# Shaping a nanobody against a bacterial GNAT acetyltransferase

Let's begin on the surface that the binder covers. A strand at the very start of the target chain lies beside a helix, with a short loop leading into that helix. The strand offers backbone groups for hydrogen bonding, while the helix presents a mixture of nonpolar and polar side chains. Our target is a bacterial N-acetyltransferase of the GNAT superfamily, and our binder is a nanobody of 113 residues.

Here is the target: MCQIRKCSAADFERVVTLLRQLWPTKSLDQKRLKTVWDRALTNSSQHLICAIDGGDLVGFASMSIKNNLWAEGFLGHVDELIVTENSRGQGIGTALVEHLVGIAEQAGCVRLELDSAFHREEAHGFYESKGFKQRAYMFTRVL

And here is the starting nanobody: DVQLQASGGGSVQAGGSLRLSCVASQNIDSFDKMGWYRQVPGSQRERVALIIKNVSILAGSVEGRFTISRDNAKNSIYLQMNNLKPEDSAVYYCRALGKRVYWGQGTQVTVSS

Computed backbone of the complex, before any changes:
């Protein structure tokens, strides 16, 4: 039985392993990442969610809640969602999304949003099957 | 139509355990998700636990104390409630999402100090 729960400080190393799967070409600075992780664990507007199966961390999701003028309310931004490859197709991704929906609803969010890179076509299909719709381009600028 | 029969409520002292059962009138694999909700007088129903296939989600207030499980052969889901606290006292409802939302009847859980 896989269980979705709030991540704790002890989950960091195993979540890093999943994040390397999500970002295979990104050079991760684990000390900086730990600093970000620790901030997120104590920030009431950030939510870190872990999926555990037989003691193994098999999935991770995160969300930030922000006050937004266009939404005329709070919105949840799903920042990461990853299920380890060997555990896909078992409802874990759906359960992670549903858990974030529950948190967002309880916080009074009027919508969820996320960004997904153009090449992630399988992820696009998954999100669309969960009621997300493609809406806008994301533009970035390095500072 | 779909029937959900909840049972297993009762009175226990704080620290005790109870196990709730919900039997569906059809194969529970046909539901997108099932779960347990609870309600105290004057409040909205709150989600306690969900199960989607073999993945479970627990509310933060019961995480580590409650477990949700399923038995497809018995068309049932269960809520094992351990280390019960007075604030867990509520009417507990089984819920399933299929073609529409189905609710079971409530079962009362009372935890005394």
């Amino acid at each position: 039985m896989c269980q979705i729960r709030k991540c704790s400080a002890a989950d960091f190393e195993r979540v890093v392993t999943l994040l390397r799967q999500l970002w295979p070409t990104k050079s991760l600075d684990q000390k900086r990442l730990k600093t970000v992780w620790d901030r997120a664990l104590t920030n009431s507007s950030q939510h870190l969610i872990c999926a555990i199966d037989g003691g193994d961390l098999v999935g991770f999701a995160s969300m930030s809640i922000k006050n937004n003028l266009w939404a005329e309310g709070f919105l949840g931004h799903v920042d990461e969602l990853i299920v380890t490859e060997n555990s896909r197709g078992q409802g874990i991704g759906t359960a992670l999304v549903e858990h974030l929906v529950g948190i967002a609803e309880q916080a009074g969010c009027v919508r969820l949003e996320l960004d997904s890179a153009f090449h992630r076509e399988e992820a696009h299909g998954f999100y669309e099957s969960k009621g997300f719709k493609q809406r806008a381009y994301m533009f970035t600028r390095v500072l | 139509d779909v029937q959900l029969q909840a049972s297993g409520g009762g009175s226990v002292q704080a620290g005790g355990s109870l196990r709730l059962s919900c039997v569906a009138s059809q194969n529970i694999d046909s539901f997108d998700k099932m779960g347990w909700y609870r309600q105290v007088p004057g409040s909205q129903r709150e989600r306690v636990a969900l199960i989607i296939k073999n993945v479970s989600i627990l509310a933060g207030s019961v995480e580590g104390r409650f477990t949700i499980s399923r038995d497809n052969a018995k068309n049932s889901i269960y809520l094992q409630m351990n280390n019960l606290k007075p604030e867990d006292s509520a009417v507990y409802y089984c819920r399933a999402l299929g073609k529409r939302v189905y609710w079971g009847q409530g079962t009362q859980v009372t935890v005394s100090s």

Every structure and binding effect you will meet is computed, not measured. Residues are numbered sequentially along each chain, without an antibody numbering scheme.

At the outset, most contacts come from the nanobody's CDR2 loop. Its N54 and S56 hydrogen-bond to the target strand, its I52 rests on the helix, and its V55 and I57 touch both. From CDR1, K33 forms a salt bridge with target E98. Each trial makes one substitution in the running best, which for now is this starting design.

## Trial 1: I to N at position 52

Carrying I to N at position 52, the binder is predicted to be impaired in binding relative to the running best. The isoleucine lies against T94, A95 and E98 on the target helix, whereas the asparagine variant cannot be placed reliably. A polar amide is probably a poor substitute for that nonpolar contact.

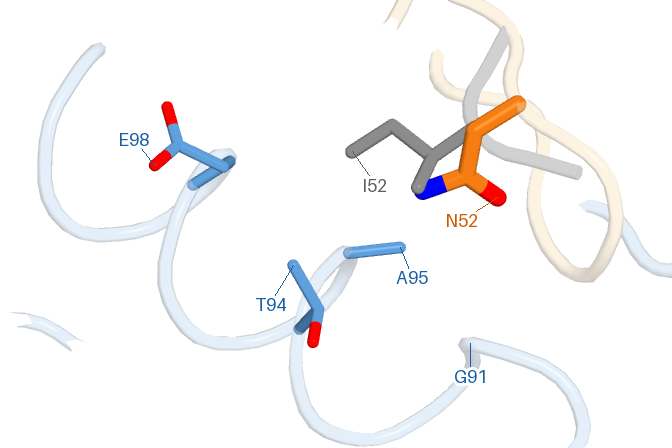
I to N at position 52, laid onto the earlier design's pose, with the old side chain gray, the new one orange, and target G91, T94, A95 and E98 blue. Throughout, dashed lines are the polar contacts of just the one model drawn; the discussion ignores those that don't recur across predictions.

## Trial 2: V to F at position 55

For the variant with V to F at position 55, predicted affinity falls relative to the running best. The valine nestles between strand and helix, among target C2, I4, I92 and A95. With phenylalanine, no trustworthy binding arrangement emerges, plausibly because the ring needs more room than this hollow offers.

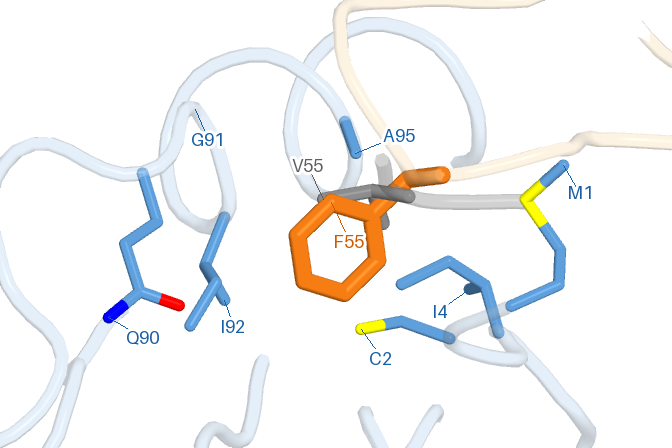
V to F at position 55, with target residues including C2, I4, I92 and A95.

## Trial 3: I to F at position 52

If we change I to F at position 52, the binder is expected to hold the target less strongly. Isoleucine's contacts with target T94, A95 and E98 give way to an uncertain placement. Phenylalanine is nonpolar too, so the helix seems to select for shape as well as hydrophobicity.

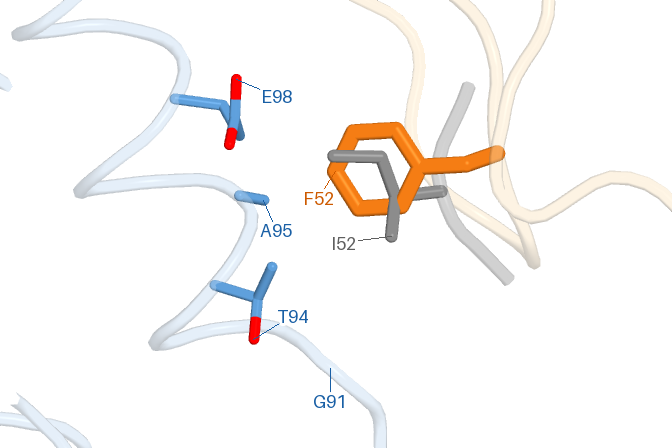
I to F at position 52, beside target G91, T94, A95 and E98.

## Trial 4: V to L at position 55

The variant with V to L at position 55, set against the running best, is a weaker binder in the prediction. Leucine adds just one carbon, yet the fit among target C2, I4, I92 and A95 is no longer recovered with confidence. Even a little extra length may crowd this spot.

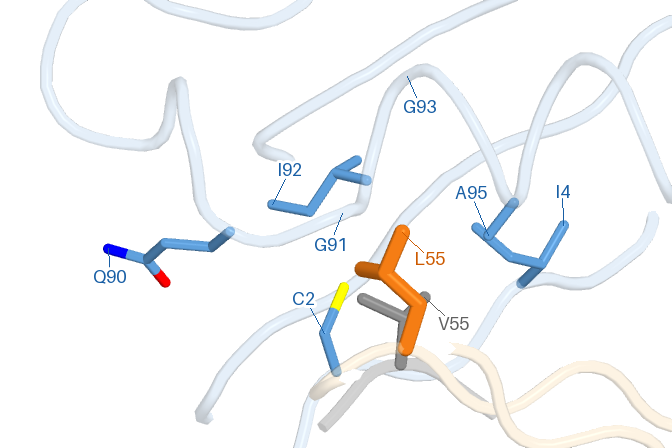
V to L at position 55, laid onto the earlier design's pose, near target C2, I4, I92 and A95.

## Trial 5: I to M at position 52

With I to M at position 52, the binder is predicted to rank below the running best. Where isoleucine covers target T94, A95 and E98, methionine leaves the complex poorly defined. A flexible, unbranched chain may fail to reproduce isoleucine's compact surface. We still hold the starting design.

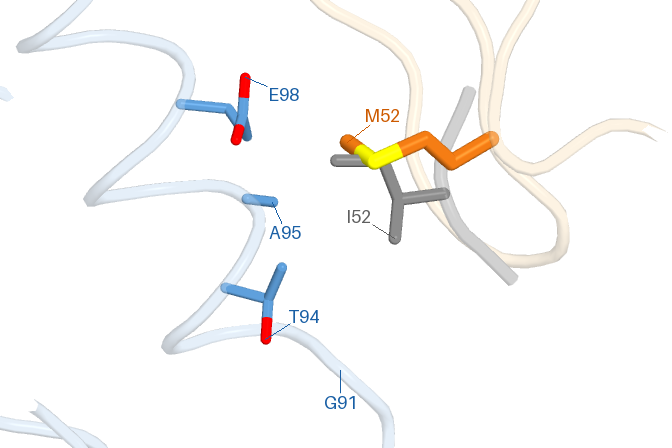
I to M at position 52, beside target G91, T94, A95 and E98.

## Trial 6: L to V at position 58

The binder with L to V at position 58 is predicted to outbind the running best. This CDR2 leucine only grazes target Q3 and H99, and valine grazes H99 alone. But notice the neighbours: binder L50 and I57 gain contact with target E98, although binder S56 loses a hydrogen bond to the backbone of target C2. The benefit may be indirect, with a smaller residue letting the loop settle against the helix. We carry V58 forward.

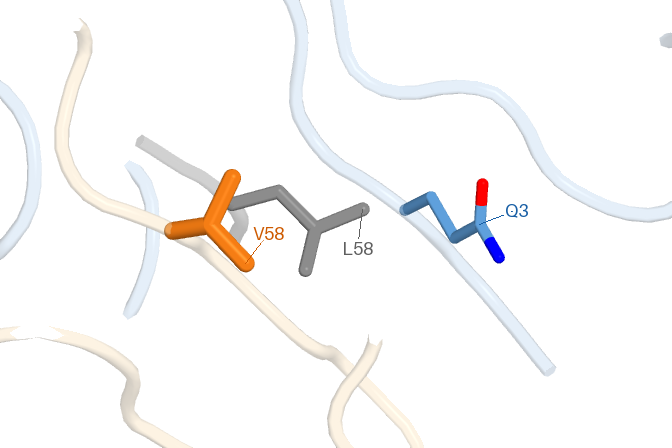
L to V at position 58, with target Q3.

## Trial 7: N to D at position 54

Carrying N to D at position 54, the binder shows poorer modelled binding than the running best. Both residues make the same backbone-to-backbone hydrogen bond with target C2, so the contacts don't explain the loss. One possibility is the cost of bringing a charge to the interface without a partner.

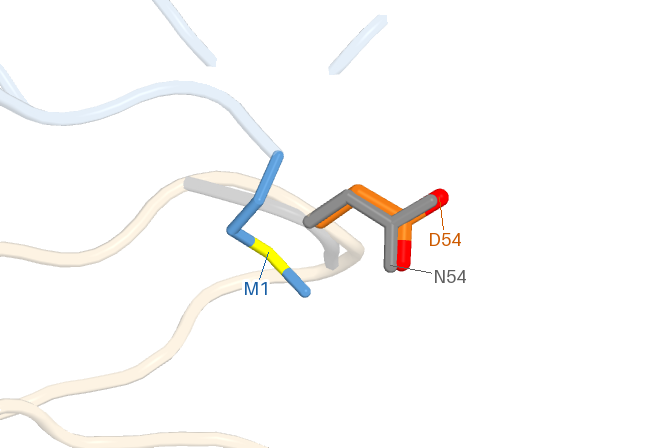
N to D at position 54, with target M1.

## Trial 8: V to I at position 55

For V to I at position 55, computed affinity falls far below that of the running best. Valine's seat among target C2, I4, I92 and A95 is replaced by no dependable arrangement. Isoleucine keeps valine's branching and adds one carbon. All three larger residues have now lost, which suggests a tight limit on size.

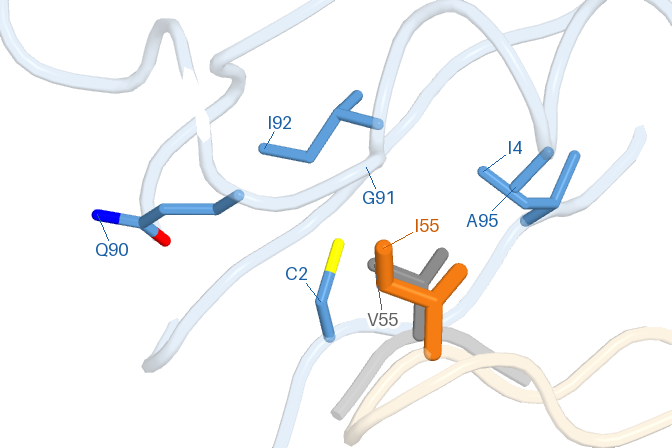
V to I at position 55, with target residues including C2, I4, I92 and A95.

## Trial 9: K to D at position 53

If we substitute K to D at position 53, the binder is expected to bind much less strongly. In the running best, this CDR2 lysine reaches the target loop, hydrogen-bonding to the G89 backbone and leaning on Q90. With aspartate, the binder's position is in doubt. A short, negative side chain cannot donate a hydrogen bond to a backbone carbonyl, which may be part of the trouble.

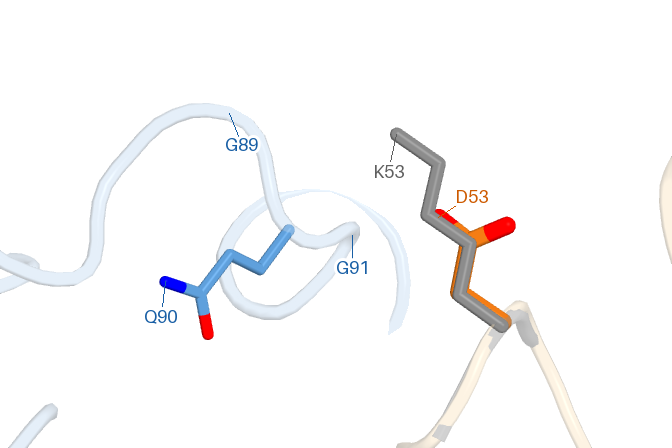
K to D at position 53, beside target G89, Q90 and G91.

## Trial 10: I to A at position 57

With I to A at position 57, the binder is predicted to rank far above the running best. Isoleucine touches target I4, E98 and H99. Alanine keeps I4 and H99 and gives up E98, while the binder's framework residue E63 gains contact with target K6. Trimming the side chain plausibly lets the nanobody approach more of the strand. So a residue can make several contacts and still be too large. We keep A57.

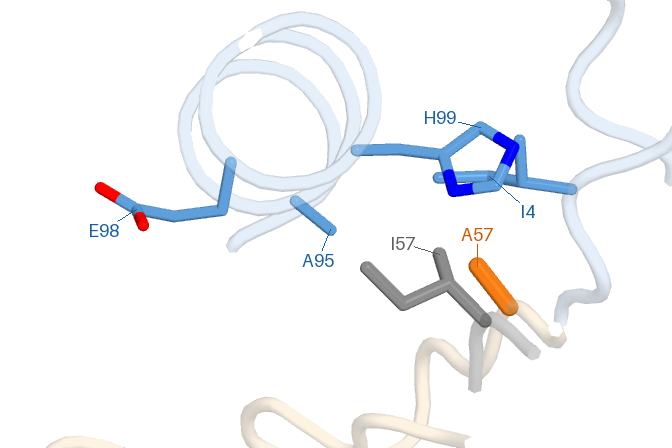
I to A at position 57, with target I4, A95, E98 and H99.

## Trial 11: A to H at position 57

The binder with A to H at position 57 is predicted to underperform the running best by a wide margin. Alanine sits against target I4 and H99, but histidine yields no convincing complex. Its ring is larger and more polar, and the result fits our reading that space here is scarce.

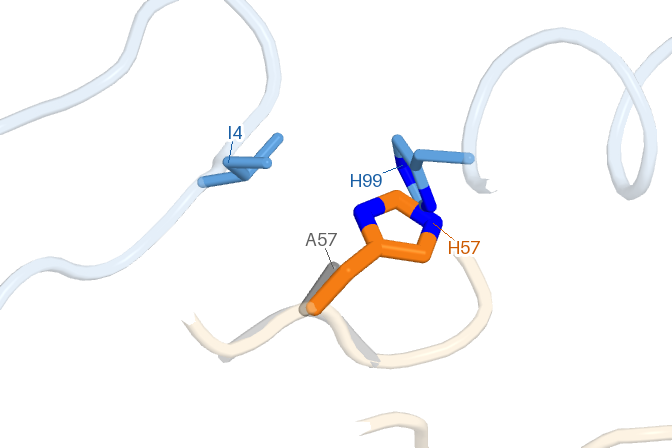
A to H at position 57, laid onto the earlier design's pose, with target I4 and H99.

## Trial 12: I to M at position 52

Carrying I to M at position 52, now alongside V58 and A57, the binder is severely impaired in predicted binding relative to the running best. Isoleucine still lies on target T94, A95 and E98, and methionine again leaves the placement unresolved. The gains elsewhere apparently do not relax this preference.

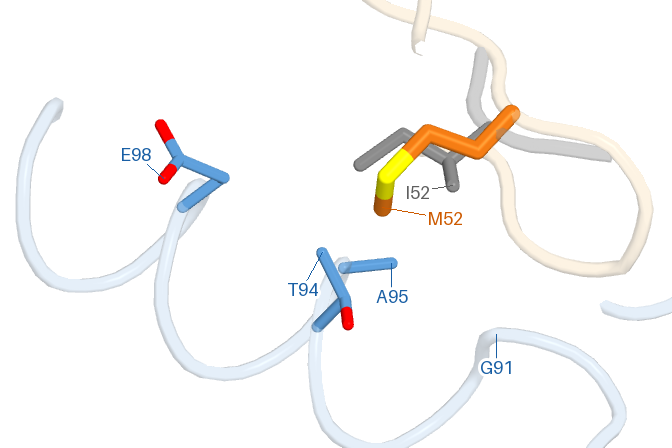
I to M at position 52, laid onto the earlier design's pose, with target G91, T94, A95 and E98.

## Trial 13: S to W at position 56

For the variant with S to W at position 56, predicted affinity rises above that of the running best. Serine pairs its backbone with target C2 and I4 and, in the current design, again makes an extra hydrogen bond to the C2 backbone. Tryptophan gives up that extra bond, preserves the pairing, and lays its ring against target M1 and Q3. Binder N54 also gains contact with M1.

Side chains alternate sides along a strand, so position 56 presumably faces away from the tight hollow around V55 and has room for a broad ring. W56 joins the running best.

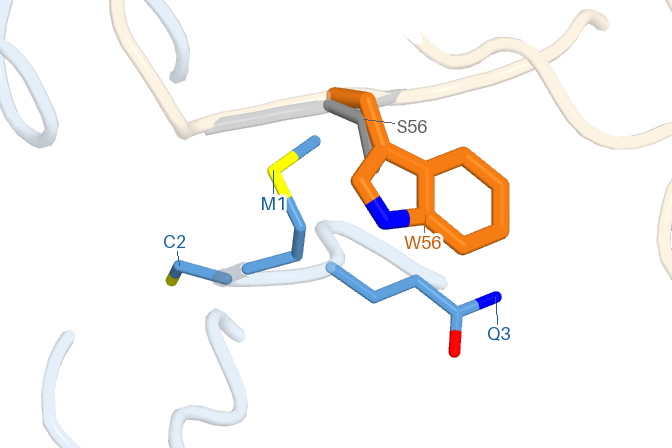
S to W at position 56, with target M1, C2 and Q3.

## Trial 14: K to L at position 53

If we change K to L at position 53, the binder is expected to bind less strongly. By now the lysine only brushes target G89, Q90 and G91, while leucine makes firmer contact with Q90. That contact does not account for a loss; perhaps this polar loop favors a positive charge nearby.

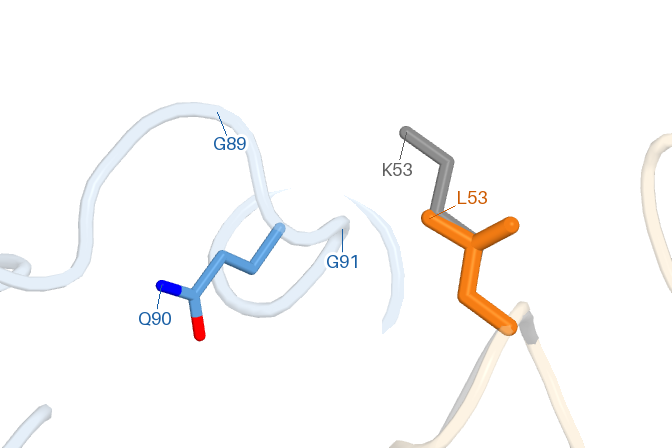
K to L at position 53, beside target G89, Q90 and G91.

## Trial 15: I to F at position 51

The variant with I to F at position 51, set against the running best, is modelled as a weaker binder. Either side chain at this CDR2 position touches target M1, but with phenylalanine, binder N54 loses its own contact with M1. The ring may disturb the fit around the start of the target chain.

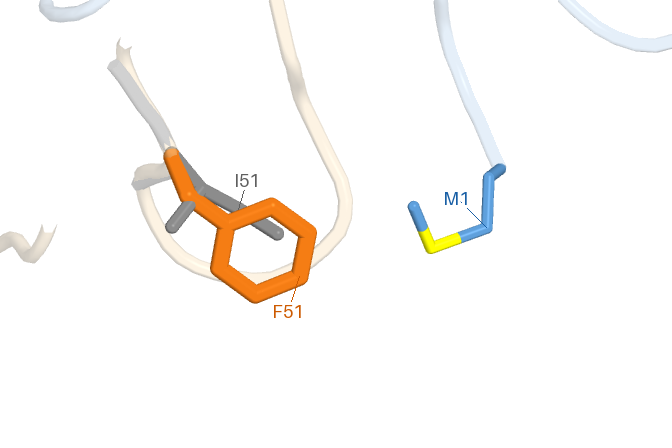
I to F at position 51, with target M1.

## Trial 16: L to V at position 50

With L to V at position 50, the binder is predicted to rank far below the running best. This CDR2 leucine rests on target E98 and H99. Valine makes no consistent contact, and binder E63 also loses touch with target K6. Valine is probably too short to reach the helix, so the same swap that helps at position 58 hurts here.

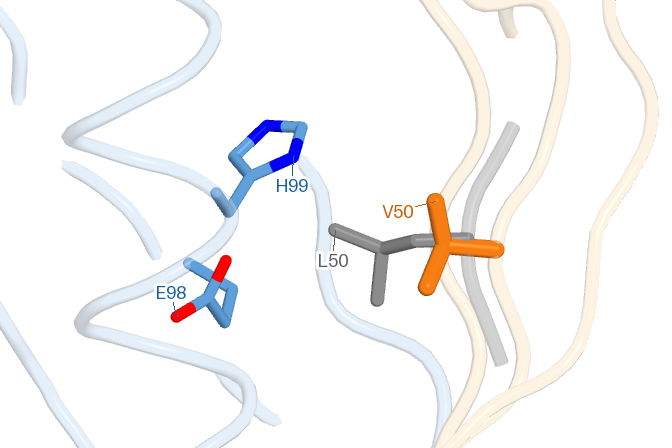
L to V at position 50, with target E98 and H99.

## Trial 17: N to V at position 54

The binder with N to V at position 54 is predicted to underperform the running best badly. Valine retains asparagine's contact with target M1 and its backbone hydrogen bond with C2. Binder R47 even gains a salt bridge with target E98, and binder K53 gains a hydrogen bond to the target G89 backbone and contact with Q90.

These contacts don't explain the result. Asparagine may suit a turn that is awkward for branched valine, while avoiding the charge that aspartate brings.

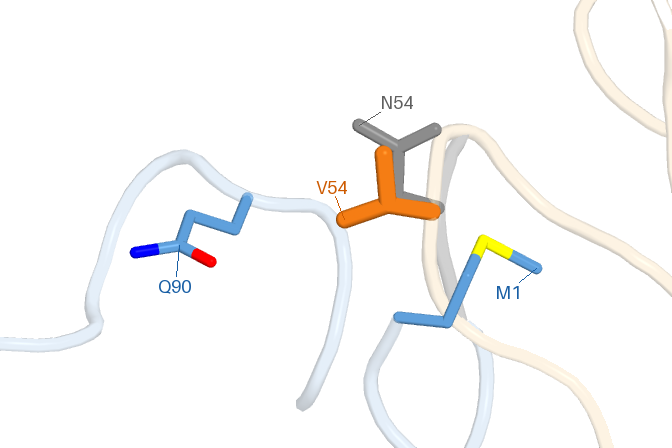
N to V at position 54, with target M1 and Q90.

## Trial 18: K to R at position 53

Carrying K to R at position 53, the binder is essentially unchanged in predicted binding from the running best. Lysine skims target G89, Q90 and G91, whereas arginine hydrogen-bonds to the G89 backbone and rests against Q90. Since aspartate and leucine both lose here, a long, positive side chain may matter more than any single contact. We stay with lysine.

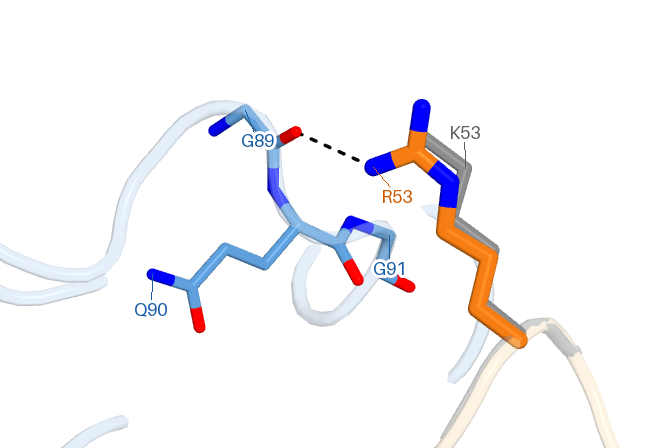
K to R at position 53, beside target G89, Q90 and G91.

## What this target wants from a binder

The overall best design combines L to V at position 58, I to A at position 57 and S to W at position 56. It is predicted to bind far better than the starting nanobody, and its interface is modelled with confidence.

Here is its sequence: DVQLQASGGGSVQAGGSLRLSCVASQNIDSFDKMGWYRQVPGSQRERVALIIKNVWAVAGSVEGRFTISRDNAKNSIYLQMNNLKPEDSAVYYCRALGKRVYWGQGTQVTVSS

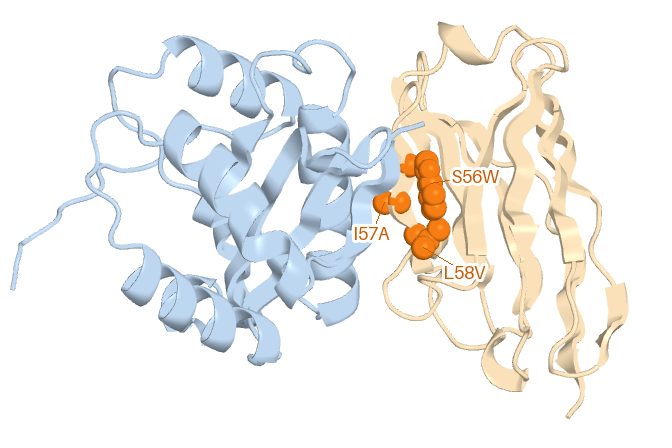
The whole final complex, with the target pale blue, the binder pale orange, and the side chains that differ from the start as orange spheres.

So what do the predictions favor? Along the target strand, they favor backbone pairing from binder positions 54 and 56, with asparagine at 54, a broad tryptophan at 56 over target M1 and Q3, and isoleucine at 51 against M1. Binder E63 extends the interface to target R5 and K6.

Toward the helix, they favor nonpolar side chains of carefully matched size: leucine at 50, isoleucine at 52, valine at 55 and a small alanine at 57, with valine on the fringe at 58. Beside the target loop, they favor lysine or arginine at 53. Binder K33 forms a salt bridge with target E98 and binder R47 hydrogen-bonds to its backbone, though no trial varies either.

The predictions argue against extra bulk at 55 or 57, aromatic rings at 51 or 52, polar or flexible replacements at 52, a shorter residue at 50, and acidic or purely nonpolar residues at 53 or 54. On this surface, they reward a close fit more reliably than added contacts.